Sequence changes in a minibinder directed against CheD

The target was the probable chemoreceptor glutamine deamidase CheD from Gammaproteobacteria.

Target sequence: MKMIGTKNKSSSPDGTHSRFLLPGEFFFGGPKCQINTLLGSCIAITLWHPKLKIGGMCHFVLPSRRNSKALLPSDYDYNGSYCDEVMVLFEREALQRGTNLKDYVAKIFGGSNMLANSTLDENDLIGTKNTEAAVNHLAEKGISLLIAHVGEKGHRRIAFDIETGDVWVKHVALQKFIPDNL

Starting binder sequence: MTDKEEIIKASVEQLHLLMEEIEEEGGDPEDYMSPEDLKRFYSIVEEALQNPDISEIEINKDLRKYLRKLTNR

Predicted structure:
């Protein structure tokens, strides 16, 4: 697995696909794929099929649409920024490949508290709400959650090697935006 | 804060995290993202910064300098 932080200009020069996920982006594929991202309060869910060596990763921002009193249109493009919609995207990809979501194993990463000096209740923090959404949606779909590397402060850098199912994690417990000389 | 503002804030947050990684580990943005990924990243951040609803989102001097370096402009 190529590690982030070294000179890595590969984006499929030798048959290994490398992708960095921006917030709201979604990837599904493999086996020869490495998917990377940097996480603060957002959550990455990895799904991995142990027999087929395929899987995917998301980088969602919010549990669900806020003020979602309006129903989603039937022809709406589902959005990888929302946990509930990411679950639909995962299910579509699994079905397209002849698999069931219950065949996959999940890991989750992120959900950090990015407001180090906040007086907010921990339950009101977006990172906590995102973590709860991921756990609840995975449980509802019957997907086995093997690892939760979530919460706390700072940020995480992760690399998902779809061929092996391994997720490399670097957790930096530094505060974002603080201190600032403003 | 609207959903759009939260999603834009997440992109700015990821940029700050990249800056922290480069400061700690060294290197350049190209060591972290492919040219294709960087092109997408620049496009999203540039559009976000031109949005008047987010022009006052926490952007400091160092972040602006870094964004100009990323855009080579």
């Amino acid at each position: 697995m190529k590690m982030i932080g070294t000179k890595n200009k590969s984006s499929s020069p030798d048959g290994t696909h490398s992708r960095f996920l921006l917030p709201g982006e979604f990837f599904f594929g493999g086996p020869k794929c490495q998917i990377n991202t940097l996480l603060g309060s957002c959550i990455a869910i990895t799904l991995w099929h142990p027999k087929l060596k395929i899987g995917g990763m998301c980088h969602f921002v919010l549990p669900s649409r806020r003020n979602s009193k309006a129903l989603l249109p039937s022809d709406y493009d589902y959005n990888g920024s929302y946990c509930d919609e990411v679950m639909v995207l995962f299910e579509r990809e699994a079905l397209q490949r002849g698999t069931n979501l219950k065949d996959y194993v999940a890991k989750i990463f992120g959900g950090s508290n990015m407001l180090a000096n906040s007086t907010l209740d921990e339950n009101d923090l977006i990172g906590t709400k995102n973590t709860e959404a991921a756990v609840n949606h995975l449980a509802e779909k019957g997907i086995s959650l093997l690892i939760a590397h979530v919460g706390e402060k700072g940020h995480r850098r992760i690399a998902f090697d779809i061929e092996t199912g391994d997720v490399w994690v670097k957790h930096v417990a530094l505060q974002k935006f603080i201190p600032d000389n403003l | 804060m609207t959903d759009k503002e939260e999603i834009i804030k997440a992109s700015v947050e990821q940029l700050h995290l990249l800056m922290e990684e480069i400061e700690e580990e060294g290197g350049d943005p190209e060591d972290y993202m492919s040219p294709e990924d960087l092109k997408r990243f620049y496009s999203i951040v540039e559009e976000a910064l031109q949005n008047p609803d987010i022009s006052e989102i926490e952007i400091n001097k160092d972040l602006r300098k870094y964004l100009r370096k990323l855009t080579n402009r």

All structures and changes in binding were computed, and none was tested by experiment.

In the E13V+D37F variant, predicted recognition of the target was far poorer than in the starting design, which remained the incumbent. In binder helix 1, E13 had hydrogen-bonded to the backbone of target S41; valine, lacking a polar side chain, kept only the contact with target M114. In helix 2, F37 lay against target F20 and L22 but gave up the aspartate's hydrogen bond to the F20 backbone. The binder also moved on the target. Either lost bond may have mattered, but the mutations were not separated.

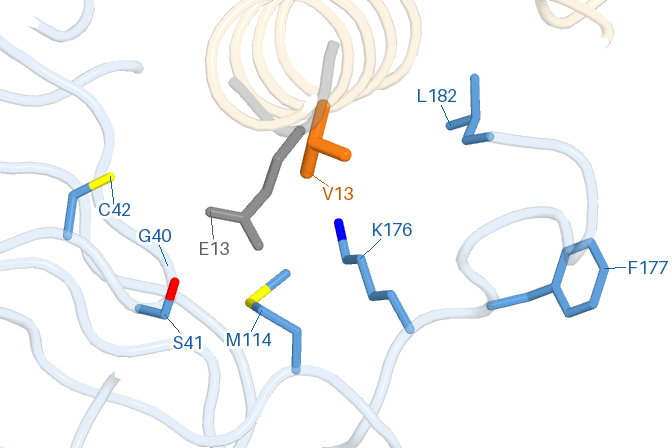
E13V near target S41 and M114, with the old side chain in gray, the new one in orange and target residues in blue. In every panel, a dashed line is a polar contact in that particular model; a bond that most other predictions lack is treated as absent in the text.

After I8L+L17I, the binder was predicted to hold the target more tightly than the incumbent did, and both mutations were carried forward. Position 8 of helix 1 made no lasting target contact with either side chain. Further along that helix, I17 retained the leucine's contacts with target L38 and H155 and exchanged target L39 for M114. The β-branched side chain may have fitted this largely nonpolar patch better, although an indirect contribution from I8L could not be excluded.

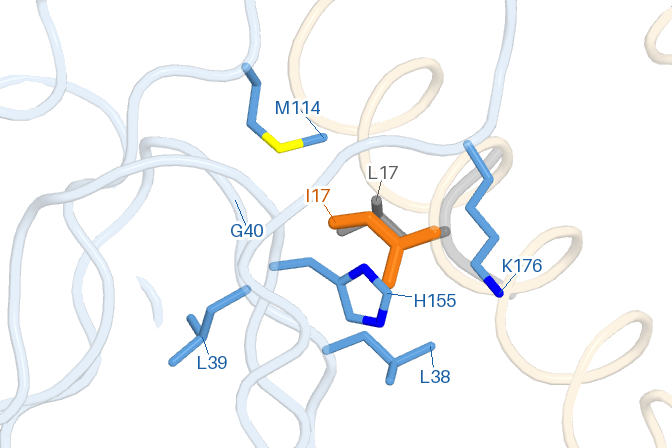
L17I among target L38, L39, M114 and H155.

The D37E variant outperformed the incumbent in modelled binding and replaced it. The aspartate in helix 2 had by then only grazed target F20 and L22. Glutamate formed a salt bridge with target R19, rested against F20 and hydrogen-bonded to its backbone. Its additional methylene probably brought the same negative charge within reach of these partners.

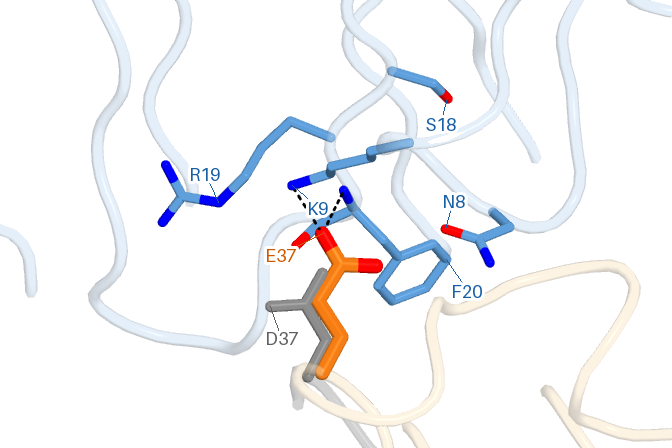
D37E beside target R19 and F20.

With H16K+E58F, computed recognition fell far below that of the incumbent, and the pair was discarded. H16 in helix 1 had brushed target F177 and P179, whereas lysine found no stable partner; position 58 in helix 3 had none before or after. The binder settled differently, separating its A10 from target P23 and V61 and its E13 from target G40. The sparse contacts at the mutated positions did not explain so large a change.

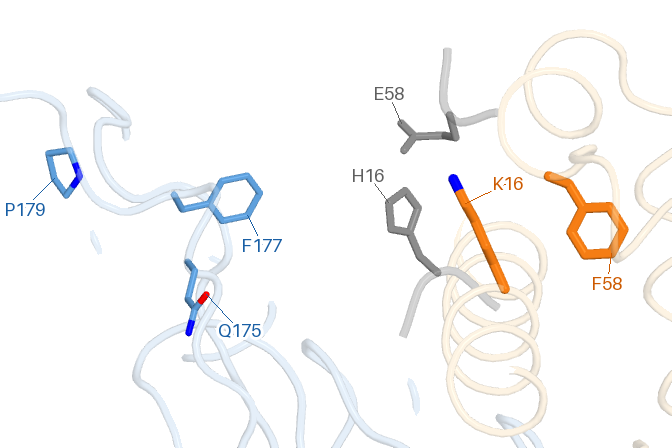
H16K+E58F, shown with target Q175, F177 and P179.

After T2W, the binder was expected to grip the target more loosely than the incumbent did, so threonine was kept. In the N-terminal loop, tryptophan replaced a marginal contact with target R66 by packing against target L62. However, binder M1 and D3 lost their hydrogen bonds to R66, and D3 also lost its salt bridge to it. The new nonpolar contact apparently did not compensate for disturbing these neighbors.

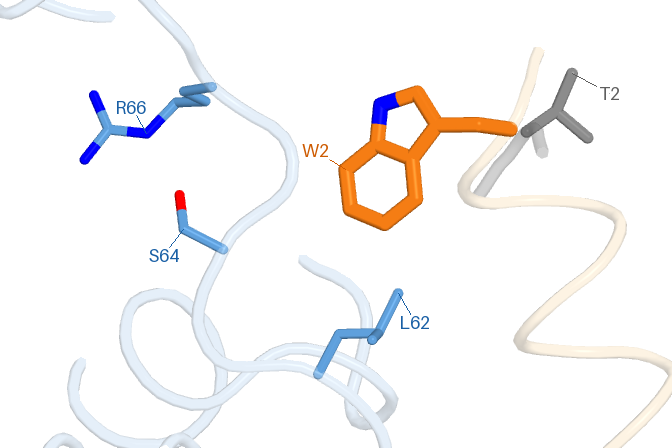
T2W near target L62, S64 and R66.

The F41L variant's predicted binding paralleled that of the incumbent, which was retained. Leucine in helix 2 lay against target L22, as phenylalanine had, suggesting that this contact did not require an aromatic ring. Binder M33 and R40 parted from L22, and binder Y32 lost its hydrogen bond to target R157, without evident net cost.

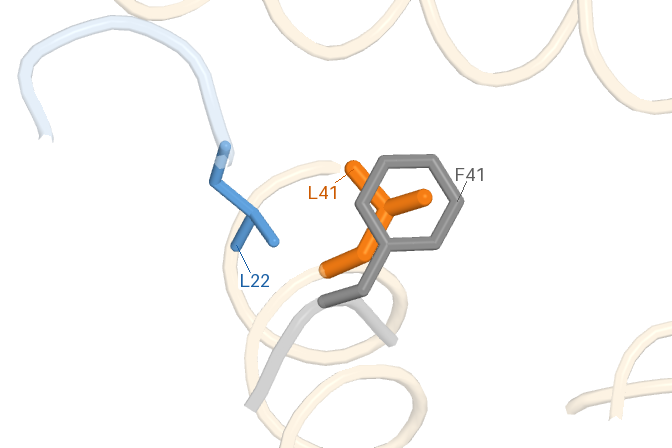
F41L beside target L22.

In the E37W variant, modelled recognition was far poorer than in the incumbent, and the mutation was rejected. Tryptophan contacted target F20 and L22 but forfeited the salt bridge to target R19 and the hydrogen bond to the F20 backbone. The binder was displaced, and its E13 lost contact with target G40 and its hydrogen bonds to target S41. Consistent with the earlier variant containing D37F, aromatic bulk seemed a poor substitute for a carboxylate in this arrangement.

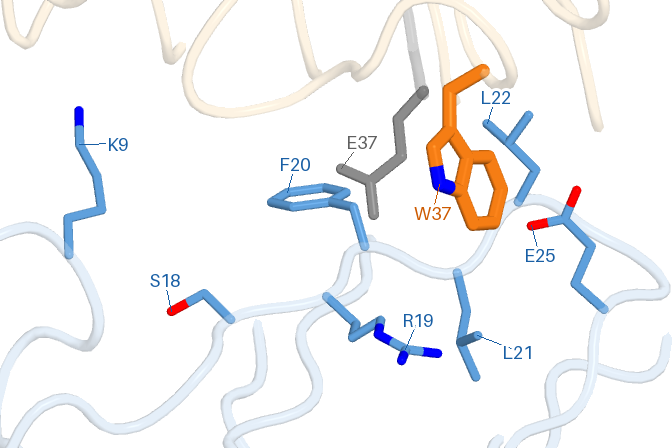
E37W with target R19, F20 and L22.

After E24T, the binder was predicted to hold on about as tightly as the incumbent did, and the mutation was not adopted. E24, late in helix 1, had formed a salt bridge with target K170, while the shorter, neutral threonine had no persistent partner. Binder H16 gained a contact with target I178. Either this offset the loss or the bridge contributed little, as is common for ion pairs exposed to water.

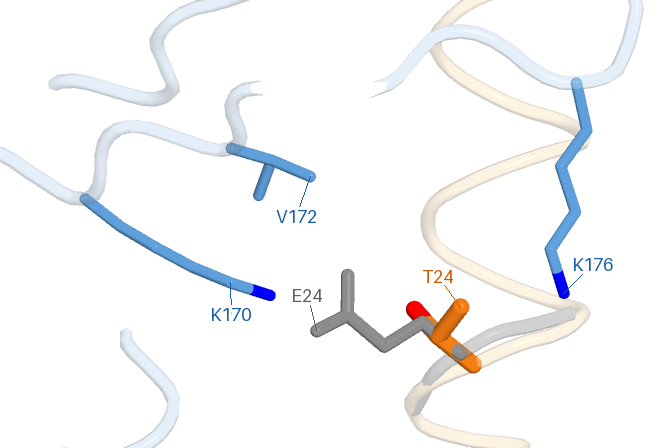
E24T near target K170, V172 and K176.

The I44L+Y66F variant matched the incumbent in computed binding and did not replace it. Either isomer at position 44 in helix 2 only skimmed target L22, and neither aromatic residue at position 66 in helix 3 engaged the target steadily. Binder E6 gained a salt bridge with target R66, while binder R40 left target L22. These conservative mutations were probably too peripheral to matter.

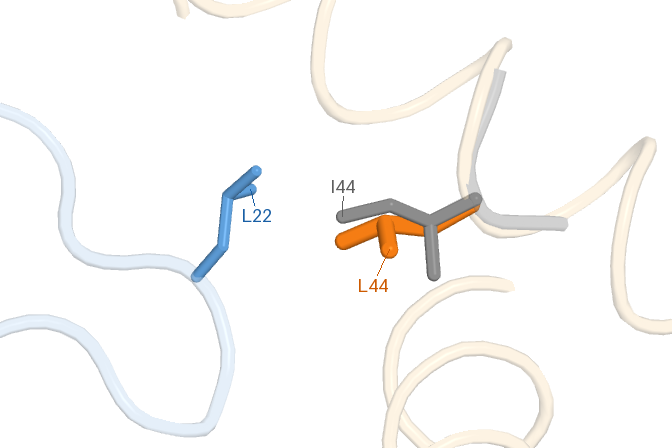
I44L beside target L22.

In the H16K+F41L variant, predicted recognition was about equal to that of the incumbent, which stayed in place. Lysine in helix 1 again lost the histidine's faint contacts with target F177 and P179, and leucine in helix 2 preserved the contact with target L22. Since F41L alone had been neutral, H16K appeared tolerable as well. This pointed to E58F, or its combination with H16K, as the source of the earlier large decline.

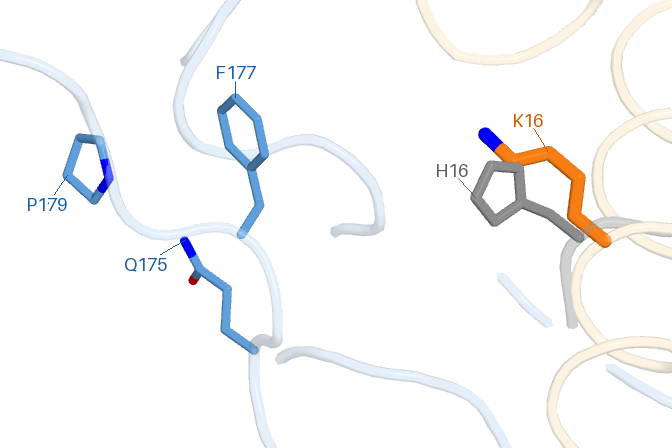
H16K near target Q175, F177 and P179.

After N60H, the modelled hold on the target was far looser than the incumbent's, and asparagine was kept. N60 in helix 3 had made only glancing contact with target P179, and histidine made no stable contact. The binder nevertheless changed position, and its E13 lost the contact with target G40 and the hydrogen bonds to target S41. The same loss had accompanied E37W and may have contributed to both declines, although local contacts did not reveal why histidine caused the movement.

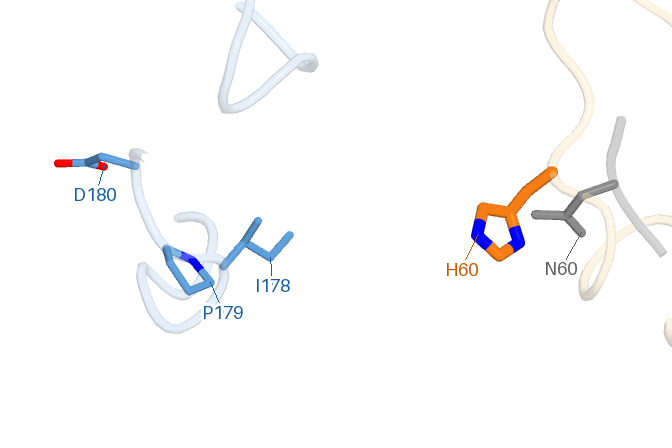
N60H with target I178, P179 and D180.

The S11A+D53S variant surpassed the incumbent in predicted binding and took its place. S11 in helix 1 had lightly touched target P23; alanine had no steady contact, nor did either residue at loop position 53. The binder repositioned, bringing its E13 against target S41, its L18 against target F20 and its E56 into a salt bridge with target R65. In exchange, binder D3 lost its hydrogen bond to target Y82, and binder I7 and A10 left target S81 and P23, respectively. The benefit seemed indirect, perhaps arising from alanine's helix preference or the altered loop, and could not be assigned to either mutation.

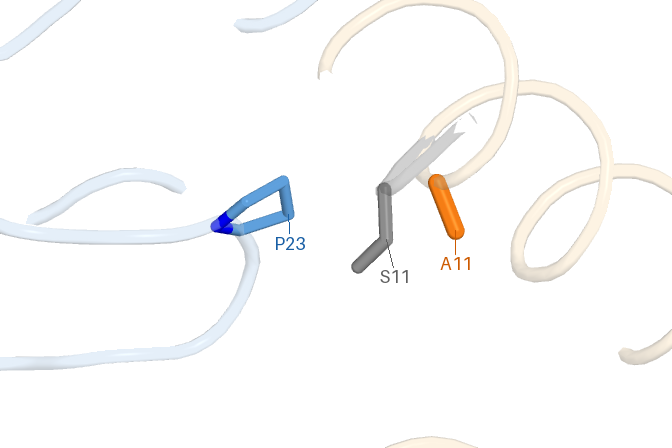
S11A beside target P23.

With E13H+E21I, computed recognition was poorer than in the incumbent, and both helix 1 mutations were dropped. E13 had contacted target G40, M114 and I178 and hydrogen-bonded to the backbone and side chain of target S41; histidine retained only M114. I21 lay against target L38 and R157 but could not reproduce the glutamate's hydrogen bond to target H155 or its salt bridge with R157. The binder also shifted. Removing these polar anchors plausibly explained the decline, though their separate shares were unknown.

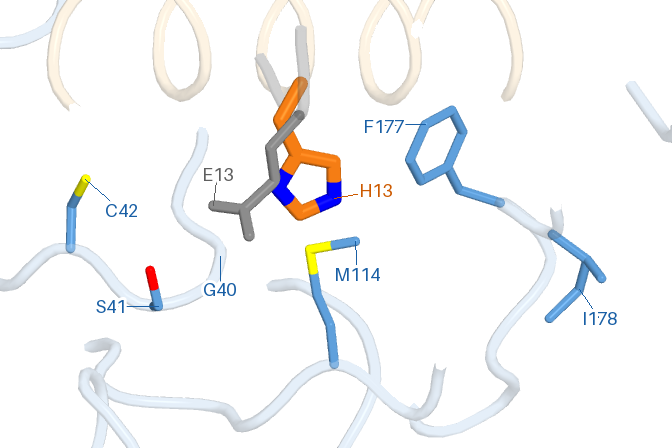
E13H among target G40, S41, M114 and I178.

After E6I+T71V, the binder was expected to hold the target about as firmly as the incumbent did, and neither mutation was carried forward. I6 in helix 1 kept the contact with target L62 and added target I126, while valine at position 71 in helix 3 met target F20 as the similarly shaped threonine had. Binder D3 regained its hydrogen bond to target Y82 but lost its salt bridge with target R66, and binder L18 left target F20. Gains and losses appeared to balance.

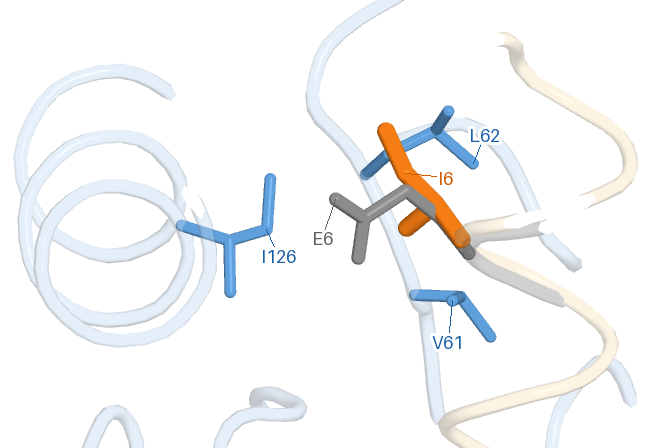
E6I near target V61, L62 and I126.

The E25I variant underperformed the incumbent in modelled binding and was set aside. Binder E25, at the end of helix 1, had only grazed target N8, and isoleucine was similarly tenuous against target R157 and K170. The binder moved, losing the contacts of its L18 with target F20 and its E20 with target Q175, along with the salt bridge from its E56 to target R65. A negative charge near the basic target residues may have helped orient the helix, but direct contacts did not establish this.

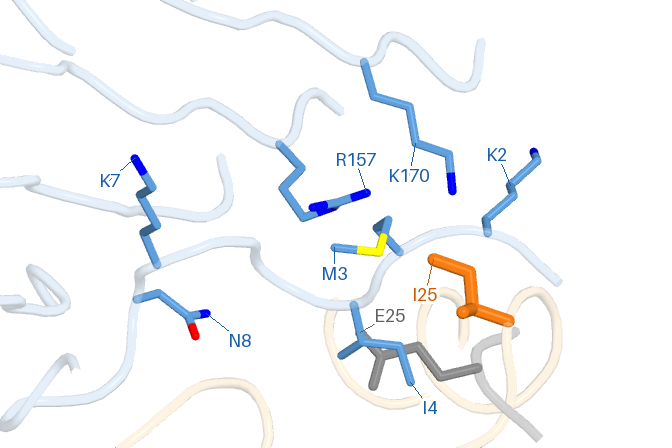
E25I with target N8, R157 and K170.

The best design overall carried I8L+S11A+L17I+D37E+D53S. It was predicted to bind far better than the starting design, and its interface was modelled with confidence.

Final binder sequence: MTDKEEILKAAVEQLHILMEEIEEEGGDPEDYMSPEELKRFYSIVEEALQNPSISEIEINKDLRKYLRKLTNR

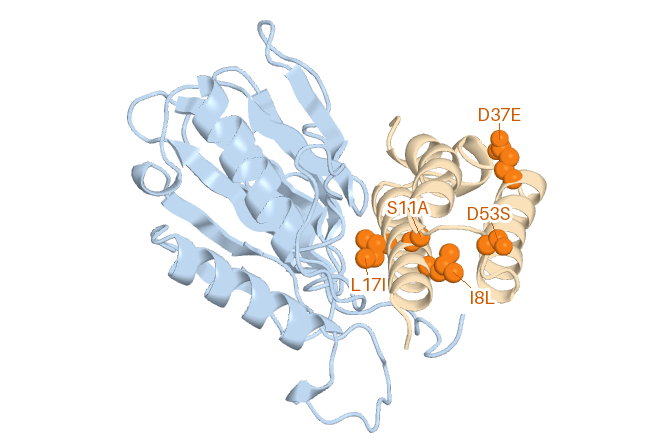
The final complex, with the target in pale blue, the binder in pale orange and side chains that differ from the start as orange spheres.

Taken together, the predictions favored a binder whose first helix combined polar anchors with nonpolar packing. Glutamate suited binder position 13, bonding to target S41, and position 21, engaging target H155 and R157. Between them, the aliphatic binder residues I17 and L18 covered target L38, M114 and F20, while the binder's N-terminal M1 and D3 held target R66. Glutamate was preferred at binder position 37 while helix 2 faced target R19 and F20, but it was no longer among the final contacts. There, helix 3 occupied that region, with binder R64, L67, R68 and T71 against target F20, L22 and E25, and binder E56 paired with target R65 elsewhere.

The predictions tolerated conservative mutations at binder positions 41, 44, 66 and 71, as well as E6I, H16K and E24T, in the backgrounds tried. They disfavored aromatic residues at position 37, tryptophan at 2, histidine at 60, isoleucine at 25, variants lacking the glutamate at 13 or at both 13 and 21, and probably phenylalanine at 58. Several of these positions had little direct contact with CheD, so a peripheral location did not make a mutation safe.